User: I'd like to understand the surface this nanobody covers. The target is the PTS system N,N'-diacetylchitobiose-specific EIIA component, possibly one domain of it.
Target sequence: MDLEEQVMGIIINAGQSRSLCYEALRSAKAGDFSEADAKMHEAQHYAREAHLVQTQLIEADEGEGKTKMTLIMVHAQDHLMTSILAKELVTELIDLYRRH
Starting nanobody: EVQLVESGGGLVQTGGSLRLSCTASGSNSSFLTVGWYRQVPGTQYELVAGILFGSTKVYEDSVKGRFTISRDNAKNTLYLQMNSLKPEDTGMYYCAGLNSATGLVSWGQGTQVTVSS

A model of the two together, with the target as the first chain:
Amino acid sequence: MDLEEQVMGIIINAGQSRSLCYEALRSAKAGDFSEADAKMHEAQHYAREAHLVQTQLIEADEGEGKTKMTLIMVHAQDHLMTSILAKELVTELIDLYRRH
Amino acid sequence: EVQLVESGGGLVQTGGSLRLSCTASGSNSSFLTVGWYRQVPGTQYELVAGILFGSTKVYEDSVKGRFTISRDNAKNTLYLQMNSLKPEDTGMYYCAGLNSATGLVSWGQGTQVTVSS
Repeated sequence: MDLEEQVMGIIINAGQSRSLCYEALRSAKAGDFSEADAKMHEAQHYAREAHLVQTQLIEADEGEGKTKMTLIMVHAQDHLMTSILAKELVTELIDLYRRH
Repeated sequence: EVQLVESGGGLVQTGGSLRLSCTASGSNSSFLTVGWYRQVPGTQYELVAGILFGSTKVYEDSVKGRFTISRDNAKNTLYLQMNSLKPEDTGMYYCAGLNSATGLVSWGQGTQVTVSS
């Protein structure tokens, strides 16, 4: 699998995780916590898929700079990190709505 | 809200051709990162072809030289020209794109491609 395929996979899987997090938050705001939890579980799947590709790139680099860093790689990492942050924040927001 | 709609699938013989279309509708949005995925039931989605950041074309190894991705920005439409089709190309083909205004991914409902022996 070449680098551009890996970048596409990271971006799309991270974006799908982010989309599901927003759907989960909307469900929690409407009081449907069962649906919110289901959407967050699904979001976790896509986040893990994107993270697996990142892990493969890190392992191939071996800490020696063997994996060249391009601008498209930087953008892919930004999408991954923002999706992880979104999932963490949405988890806390759902908990907040659940207690109210 | 942005909606992606695929068309152009169908039944074709080995060696034949199909052209898939994916049209984006809704608010004035830009899909700079967009592509085609396919799935055979019981398997994971696999990237077939994509456009990264508006210009860089990506092809999965098994389709290189046979498939061509292109887009018409005026029509908000992504195309996949599929030539020299093989039974292994059979599957449900989905269009997916990252909406640059929201950072969210949209998926179409899929169009079936069936390649007979």
What does the binder sit on?

Advisor: Mostly a helical face. The target's Val7, Met8, Ile11 and Ile12 form a greasy strip, with acidic Glu4 and Glu5 at one end, Arg18, Ser19 and Tyr22 at the other, and Ile72, His75 and His79 alongside. The binder's Leu52 and Phe53 cover much of the strip, Leu98 reaches Ile11 and His79, and Leu104 lies against Arg18, Ser19 and Tyr22. Structures and binding effects alike are computed from models; no experiment has tested them.

User: Take L52R and L104R together. In the template, Leu52 packs against Glu4, Val7 and Met8, and Leu104 against Arg18, Ser19 and Tyr22. True or false: this pair of edits would boost the binder's predicted affinity for the target.

Advisor: False; predicted affinity goes down sharply, so the template stays as it is. The model no longer places either arginine reliably. A likely reason is that two greasy contacts are traded for charge, with Arg104 also facing the target's like-charged Arg18. The pair can't show which edit costs more.

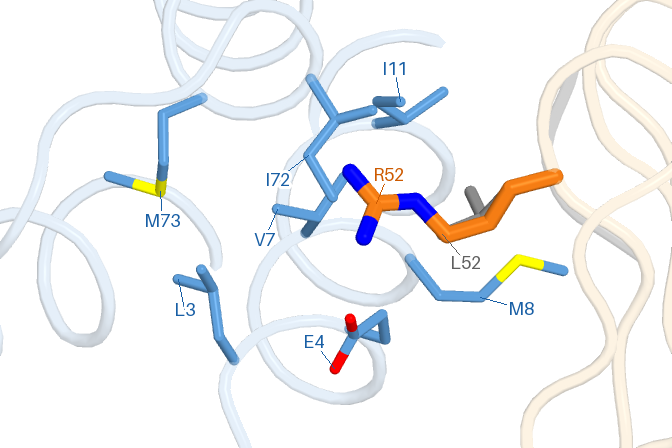
L52R, with the old side chain gray, the new one orange and target residues blue, including Glu4, Val7, Met8 and Ile11. In every panel, a dashed line is a polar contact in that particular model; the text goes by what most predictions agree on, which may be fewer bonds.

User: Now V58H. Val58 rests against Glu4 and Glu5. Does the edit help or hurt predicted binding?

Advisor: Hurts, by a large predicted margin; the template keeps Val58. No reliable placement emerges for His58, so there are no new contacts to read. Perhaps the larger, more polar ring fits poorly where a compact valine sat, even with acids nearby.

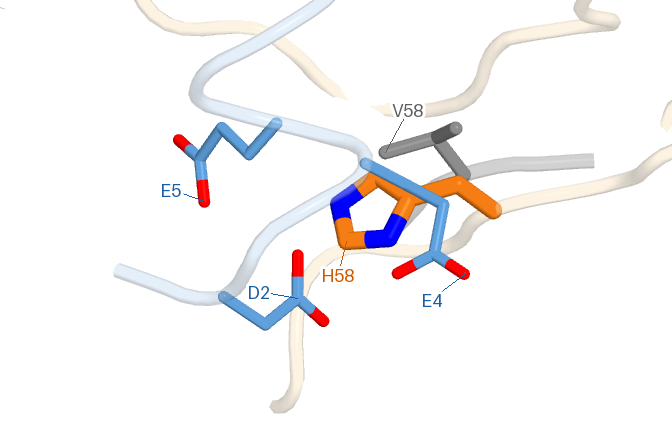
V58H near the target's Asp2, Glu4 and Glu5.

User: What about S100E? Ser100 has no steady contact with the target. Up, down, or flat: predicted binding after this edit?

Advisor: Up, plainly, and the template now carries Glu100. The new side chain hydrogen-bonds to the target's His75 and packs against it, while the binder's Gln44 gains a hydrogen bond and packing with the target's His45. An acidic, polar group probably suits a histidine better than a short serine that reaches nothing.

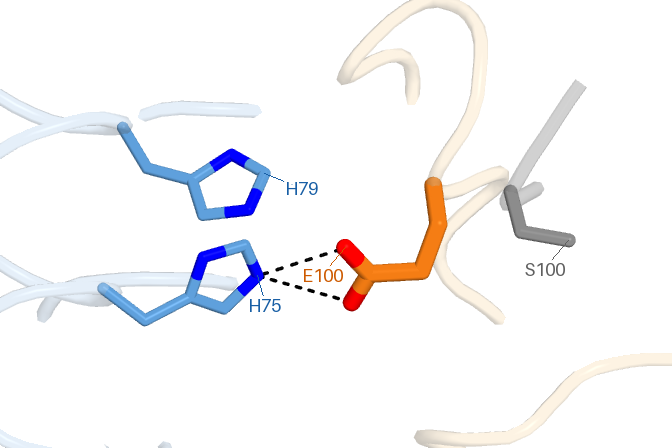
S100E beside the target's His75 and His79.

User: Next, L98D with N99S. Leu98 packs on Ile11 and His79; Asn99 touches nothing steadily. Hypothetically, would these edits make the binder worse at binding the target, or better?

Advisor: Worse, by prediction, so neither edit is kept. Asp98 still packs on Ile11 and His79 and adds hydrogen bonds to His75 and His79, but Glu100 loses its bond to His75, Gln44 loses its bond to His45, and Phe53 no longer packs on Ile11. Ser99 stays out of contact. The new bonds seem not to repay a charge placed against greasy Ile11, though the edits aren't separated.

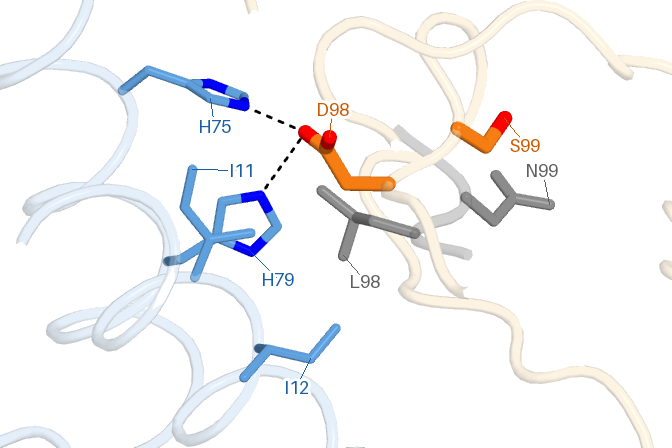
L98D and N99S near the target's Ile11, Ile12, His75 and His79.

User: Consider I51M plus F53W. Ile51 only grazes Met8, while Phe53 packs on Ile11, Ile72 and His75. Does the binder bind the target better with both, as predicted?

Advisor: No, about the same by prediction, and the template is unchanged. Met51 still grazes Met8. Trp53 keeps Ile72 and His75 but gives up Ile11, while Thr33 picks up Ile11 and Ile12 and Leu52 picks up Ile72. One large aromatic ring replacing another may explain the balance.

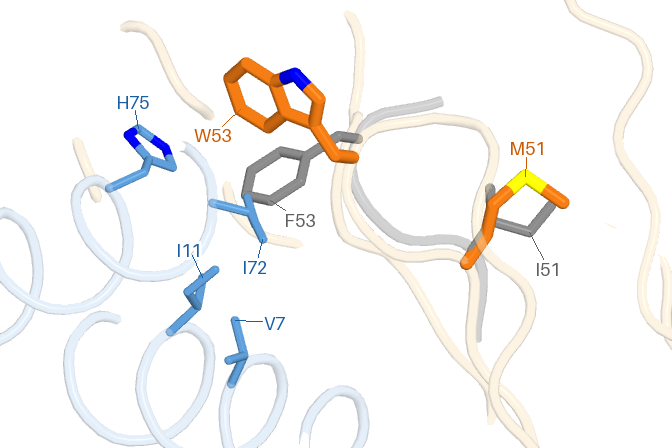
I51M and F53W near the target's Val7, Ile11, Ile72 and His75.

User: Please excuse the basic question, but what does V34H do to predicted affinity for the target? Val34 only brushes Met8.

Advisor: Leaves it alone, by prediction; the template keeps Val34. His34 brushes Met8 just as lightly, and Gln44 loses its packing on His45. A side chain with so little contact probably has little to lose.

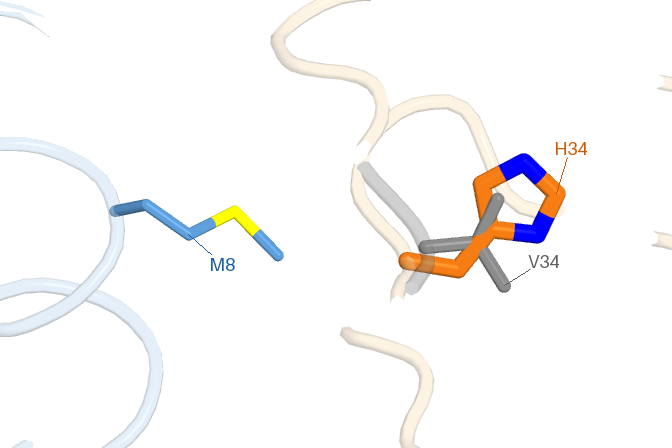
V34H near the target's Met8.

User: Back to position 98, this time L98H alone. Leu98 packs on Ile11 and His79. True or false: the edit would boost the binder's predicted affinity for the target.

Advisor: True, predicted affinity goes up, and His98 joins Glu100 in the template. His98 keeps both of the leucine's contacts, and Glu100 gains a hydrogen bond to His79, although Gln44 lets go of His45. An aromatic ring that is also polar plausibly suits a spot between an isoleucine and a histidine.

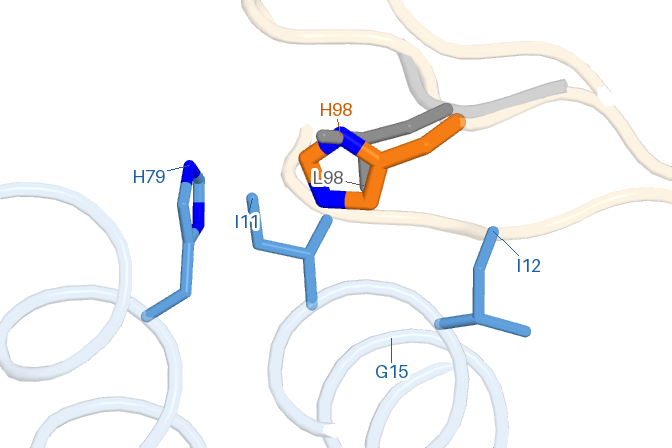
L98H near the target's Ile11, Ile12, Gly15 and His79.

User: How about T33L? Thr33 packs on Met8. Does it help or hurt predicted binding?

Advisor: Hurts, and the predicted drop is large; Thr33 stays. Leu33 has no steady contact with the target, and neighbouring Val34 packs on Met8 instead. The extra bulk may not fit, but the contacts alone don't explain so big a loss.

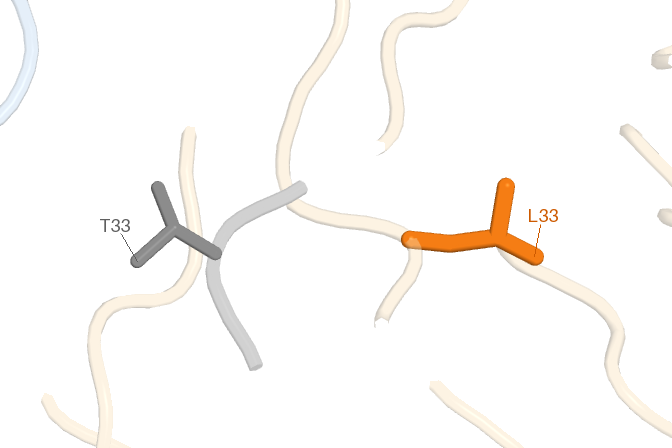
T33L, with no target residue close enough to be drawn.

User: Then L52N. Leu52 packs on Glu4, Val7 and Met8. Up, down, or flat: predicted binding after this edit?

Advisor: Down, plainly, so the template keeps Leu52. Asn52's side chain hydrogen-bonds to Glu4, both backbone and side chain, and still packs on Met8, but the Val7 contact is gone. Thr33 gains Ile11, and the binder's Asp61 is no longer close to like-charged Glu5. Even so, a small polar group seems a poor substitute for greasy packing here.

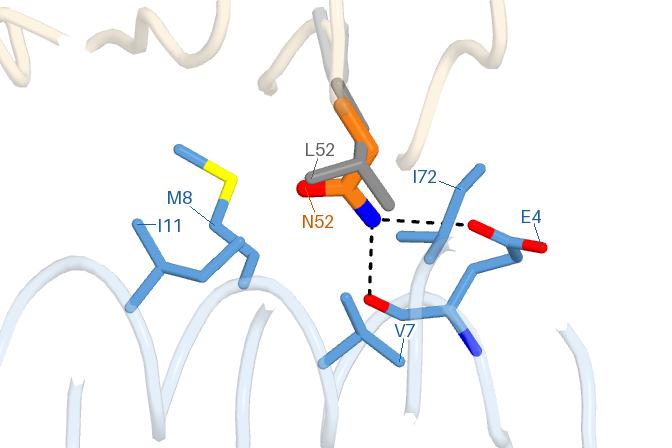
L52N near the target's Glu4, Val7, Met8, Ile11 and Ile72.

User: Try G35S and G50L together. Both glycines only skim Met8. Hypothetically, would this make the binder worse at binding the target, or better?

Advisor: Far worse, by prediction, and both glycines remain. The model can't settle on a position for either new residue. Glycine has no side chain, so added bulk may crowd this region, but the blame can't be divided between the two.

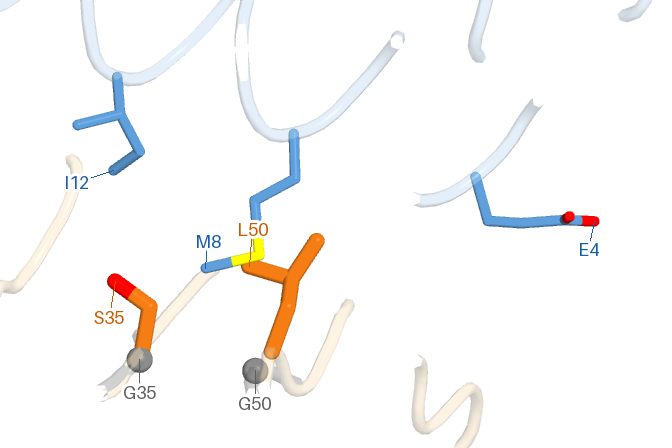
G35S and G50L near the target's Glu4, Met8 and Ile12.

User: Now E100S with G103L. Glu100 hydrogen-bonds to His75 and His79 and packs on His75; Gly103 just skims Gly15, Arg18 and His79. Does the binder bind the target better with these, as predicted?

Advisor: No, much worse by prediction; the template holds. Ser100 touches nothing steadily. Leu103 packs on Arg18 and His79, and its backbone hydrogen-bonds to Arg18, but Thr102 loses its own backbone bond there and His98 loses His79. Phe53 gains Val7. Losing the acidic side chain beside two histidines probably contributes; how much Leu103 adds is unknown.

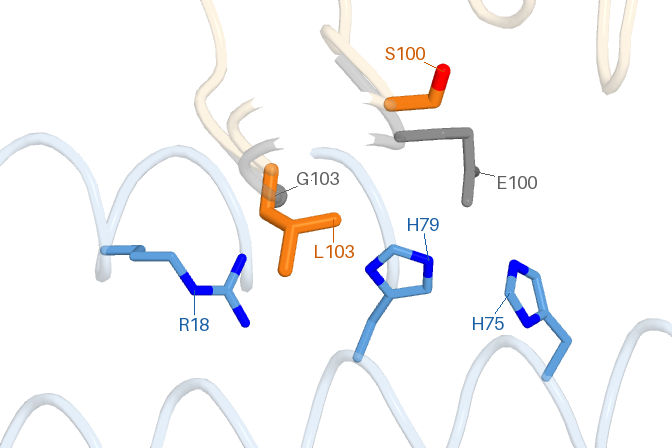
E100S and G103L near the target's Arg18, His75 and His79.

User: Please excuse another basic question, but what does T102S do to predicted affinity for the target? Thr102 hydrogen-bonds to Arg18 through its backbone.

Advisor: Leaves it alone, by prediction, so Thr102 stays. Ser102 makes the same backbone bond to Arg18. Since the side chain isn't what makes it, trimming a methyl group probably matters little.

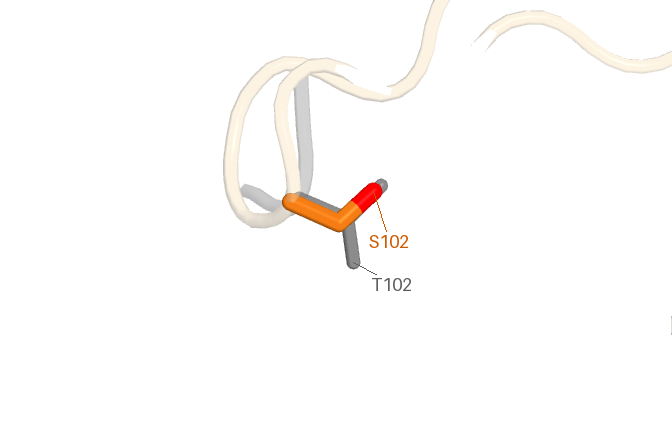
T102S, with no target residue close enough to be drawn.

User: Y59R and V105P, then. Tyr59 grazes Glu5; Val105 packs on Ile12 and Gly15, and its backbone hydrogen-bonds to Ser19. True or false: the pair would boost the binder's predicted affinity for the target.

Advisor: False; predicted affinity falls a long way, and neither edit is kept. Neither new residue gets a trustworthy placement. Rigid proline may disturb the backbone that holds Ser19, but Arg59 came along too, so the cause stays open.

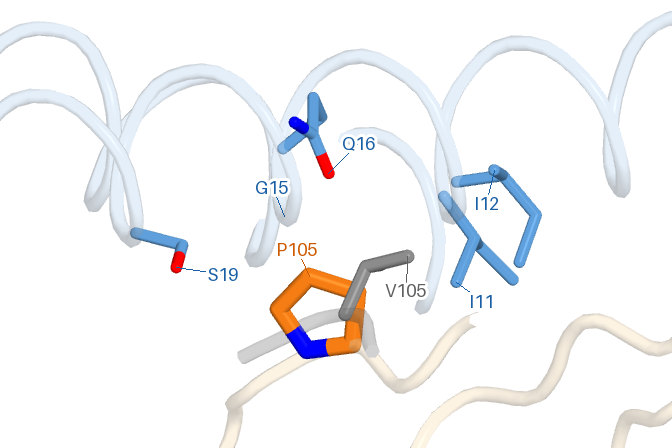
V105P near the target's Ile11, Ile12, Gly15, Gln16 and Ser19.

User: And T56V? Thr56 packs on Glu4. Does it help or hurt predicted binding?

Advisor: Neither, by prediction; Thr56 stays in the template. Val56 only grazes Glu4. The two side chains are similar in size, which may be why the change makes so little difference.

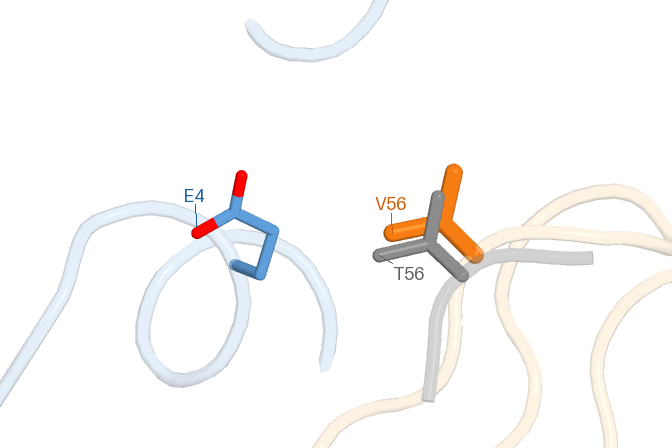
T56V near the target's Glu4.

User: Let's pair T56I with L104F. Thr56 packs on Glu4, and Leu104 on Arg18, Ser19 and Tyr22. Up, down, or flat: predicted binding after both edits?

Advisor: Up, plainly, and both enter the template. Ile56 keeps Glu4 and reaches Ile72; Phe104 holds the same three residues as leucine did. Phe53 also gains Val7. More greasy and aromatic surface is a reasonable explanation, but the gain belongs to the pair.

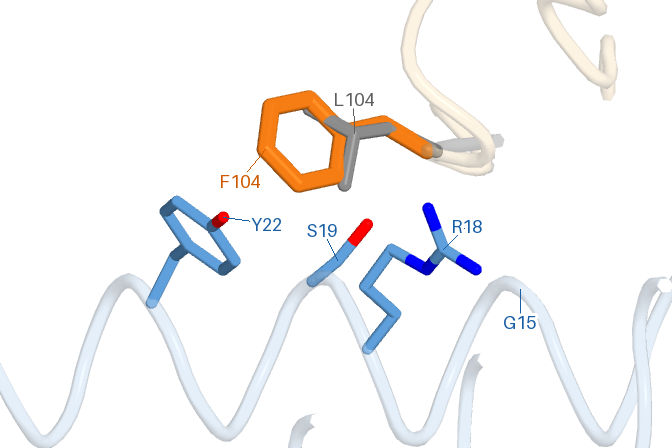
L104F near the target's Gly15, Arg18, Ser19 and Tyr22.

User: One more at position 52: L52H. Leu52 now packs on Glu4 and Val7. Hypothetically, would the edit make this binder worse at binding the target, or better?

Advisor: Far worse, by prediction, so Leu52 stays. His52 packs on Val7, Met8 and Ile72 but leaves Glu4. Around it, Phe53 loses Val7 and Ile11, and Trp107 loses its packing on Ile12, while Val105 gains Gln16. A more polar side chain again seems ill suited to this greasy patch.

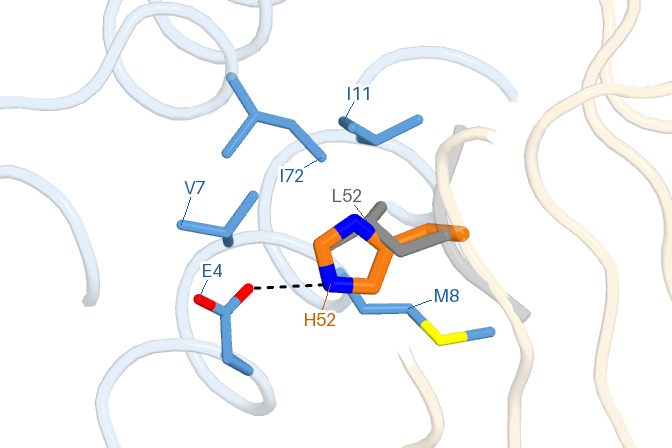
L52H near the target's Glu4, Val7, Met8, Ile11 and Ile72.

User: So which design comes out best?

Advisor: The template as it now stands, with S100E, L98H, T56I and L104F. It is predicted to bind far better than the starting nanobody, with moderate confidence in the modelled interface.
Best design: EVQLVESGGGLVQTGGSLRLSCTASGSNSSFLTVGWYRQVPGTQYELVAGILFGSIKVYEDSVKGRFTISRDNAKNTLYLQMNSLKPEDTGMYYCAGHNEATGFVSWGQGTQVTVSS

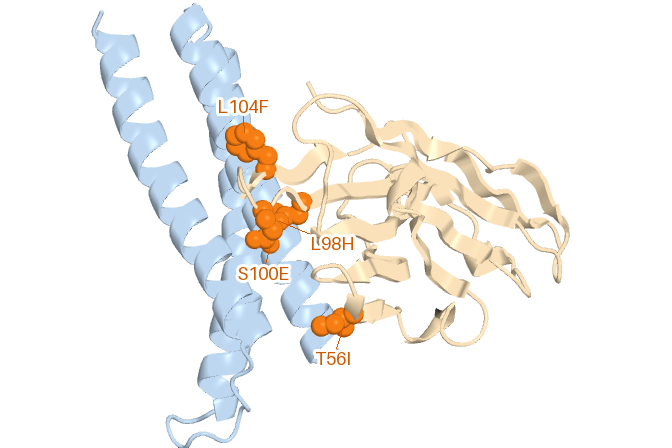
The whole complex, target pale blue and binder pale orange, with the side chains that differ from the start as orange spheres.

User: What does this target want from a binder, then?

Advisor: The predictions favor greasy side chains over the helical strip. Leucine at 52 meets Glu4 and Val7, and arginine (tried alongside L104R), asparagine and histidine there all fare worse. A large aromatic at 53 covers Ile11, Ile72 and His75; tryptophan, tried with I51M, does about as well as phenylalanine.

Beside His75 and His79, they favor glutamate at 100 and histidine at 98. Aspartate at 98 does worse, though it came with N99S, so acidity helps only in the right place.

Near Arg18, Ser19 and Tyr22, phenylalanine at 104 looks favorable and arginine a risk, though each was tried with a partner. Isoleucine at 56 shares its credit with Phe104; valine there changes nothing.

Compact residues look best left alone: Thr33 and Val58 each lose heavily to the one replacement tried, and Gly35 and Gly50 do so as a pair. Val105 is worth keeping for its packing and backbone bond to Ser19, though its proline edit was never tested alone. Positions 34 and 102 tolerate the single changes tried, so they offer some freedom but no predicted gain so far.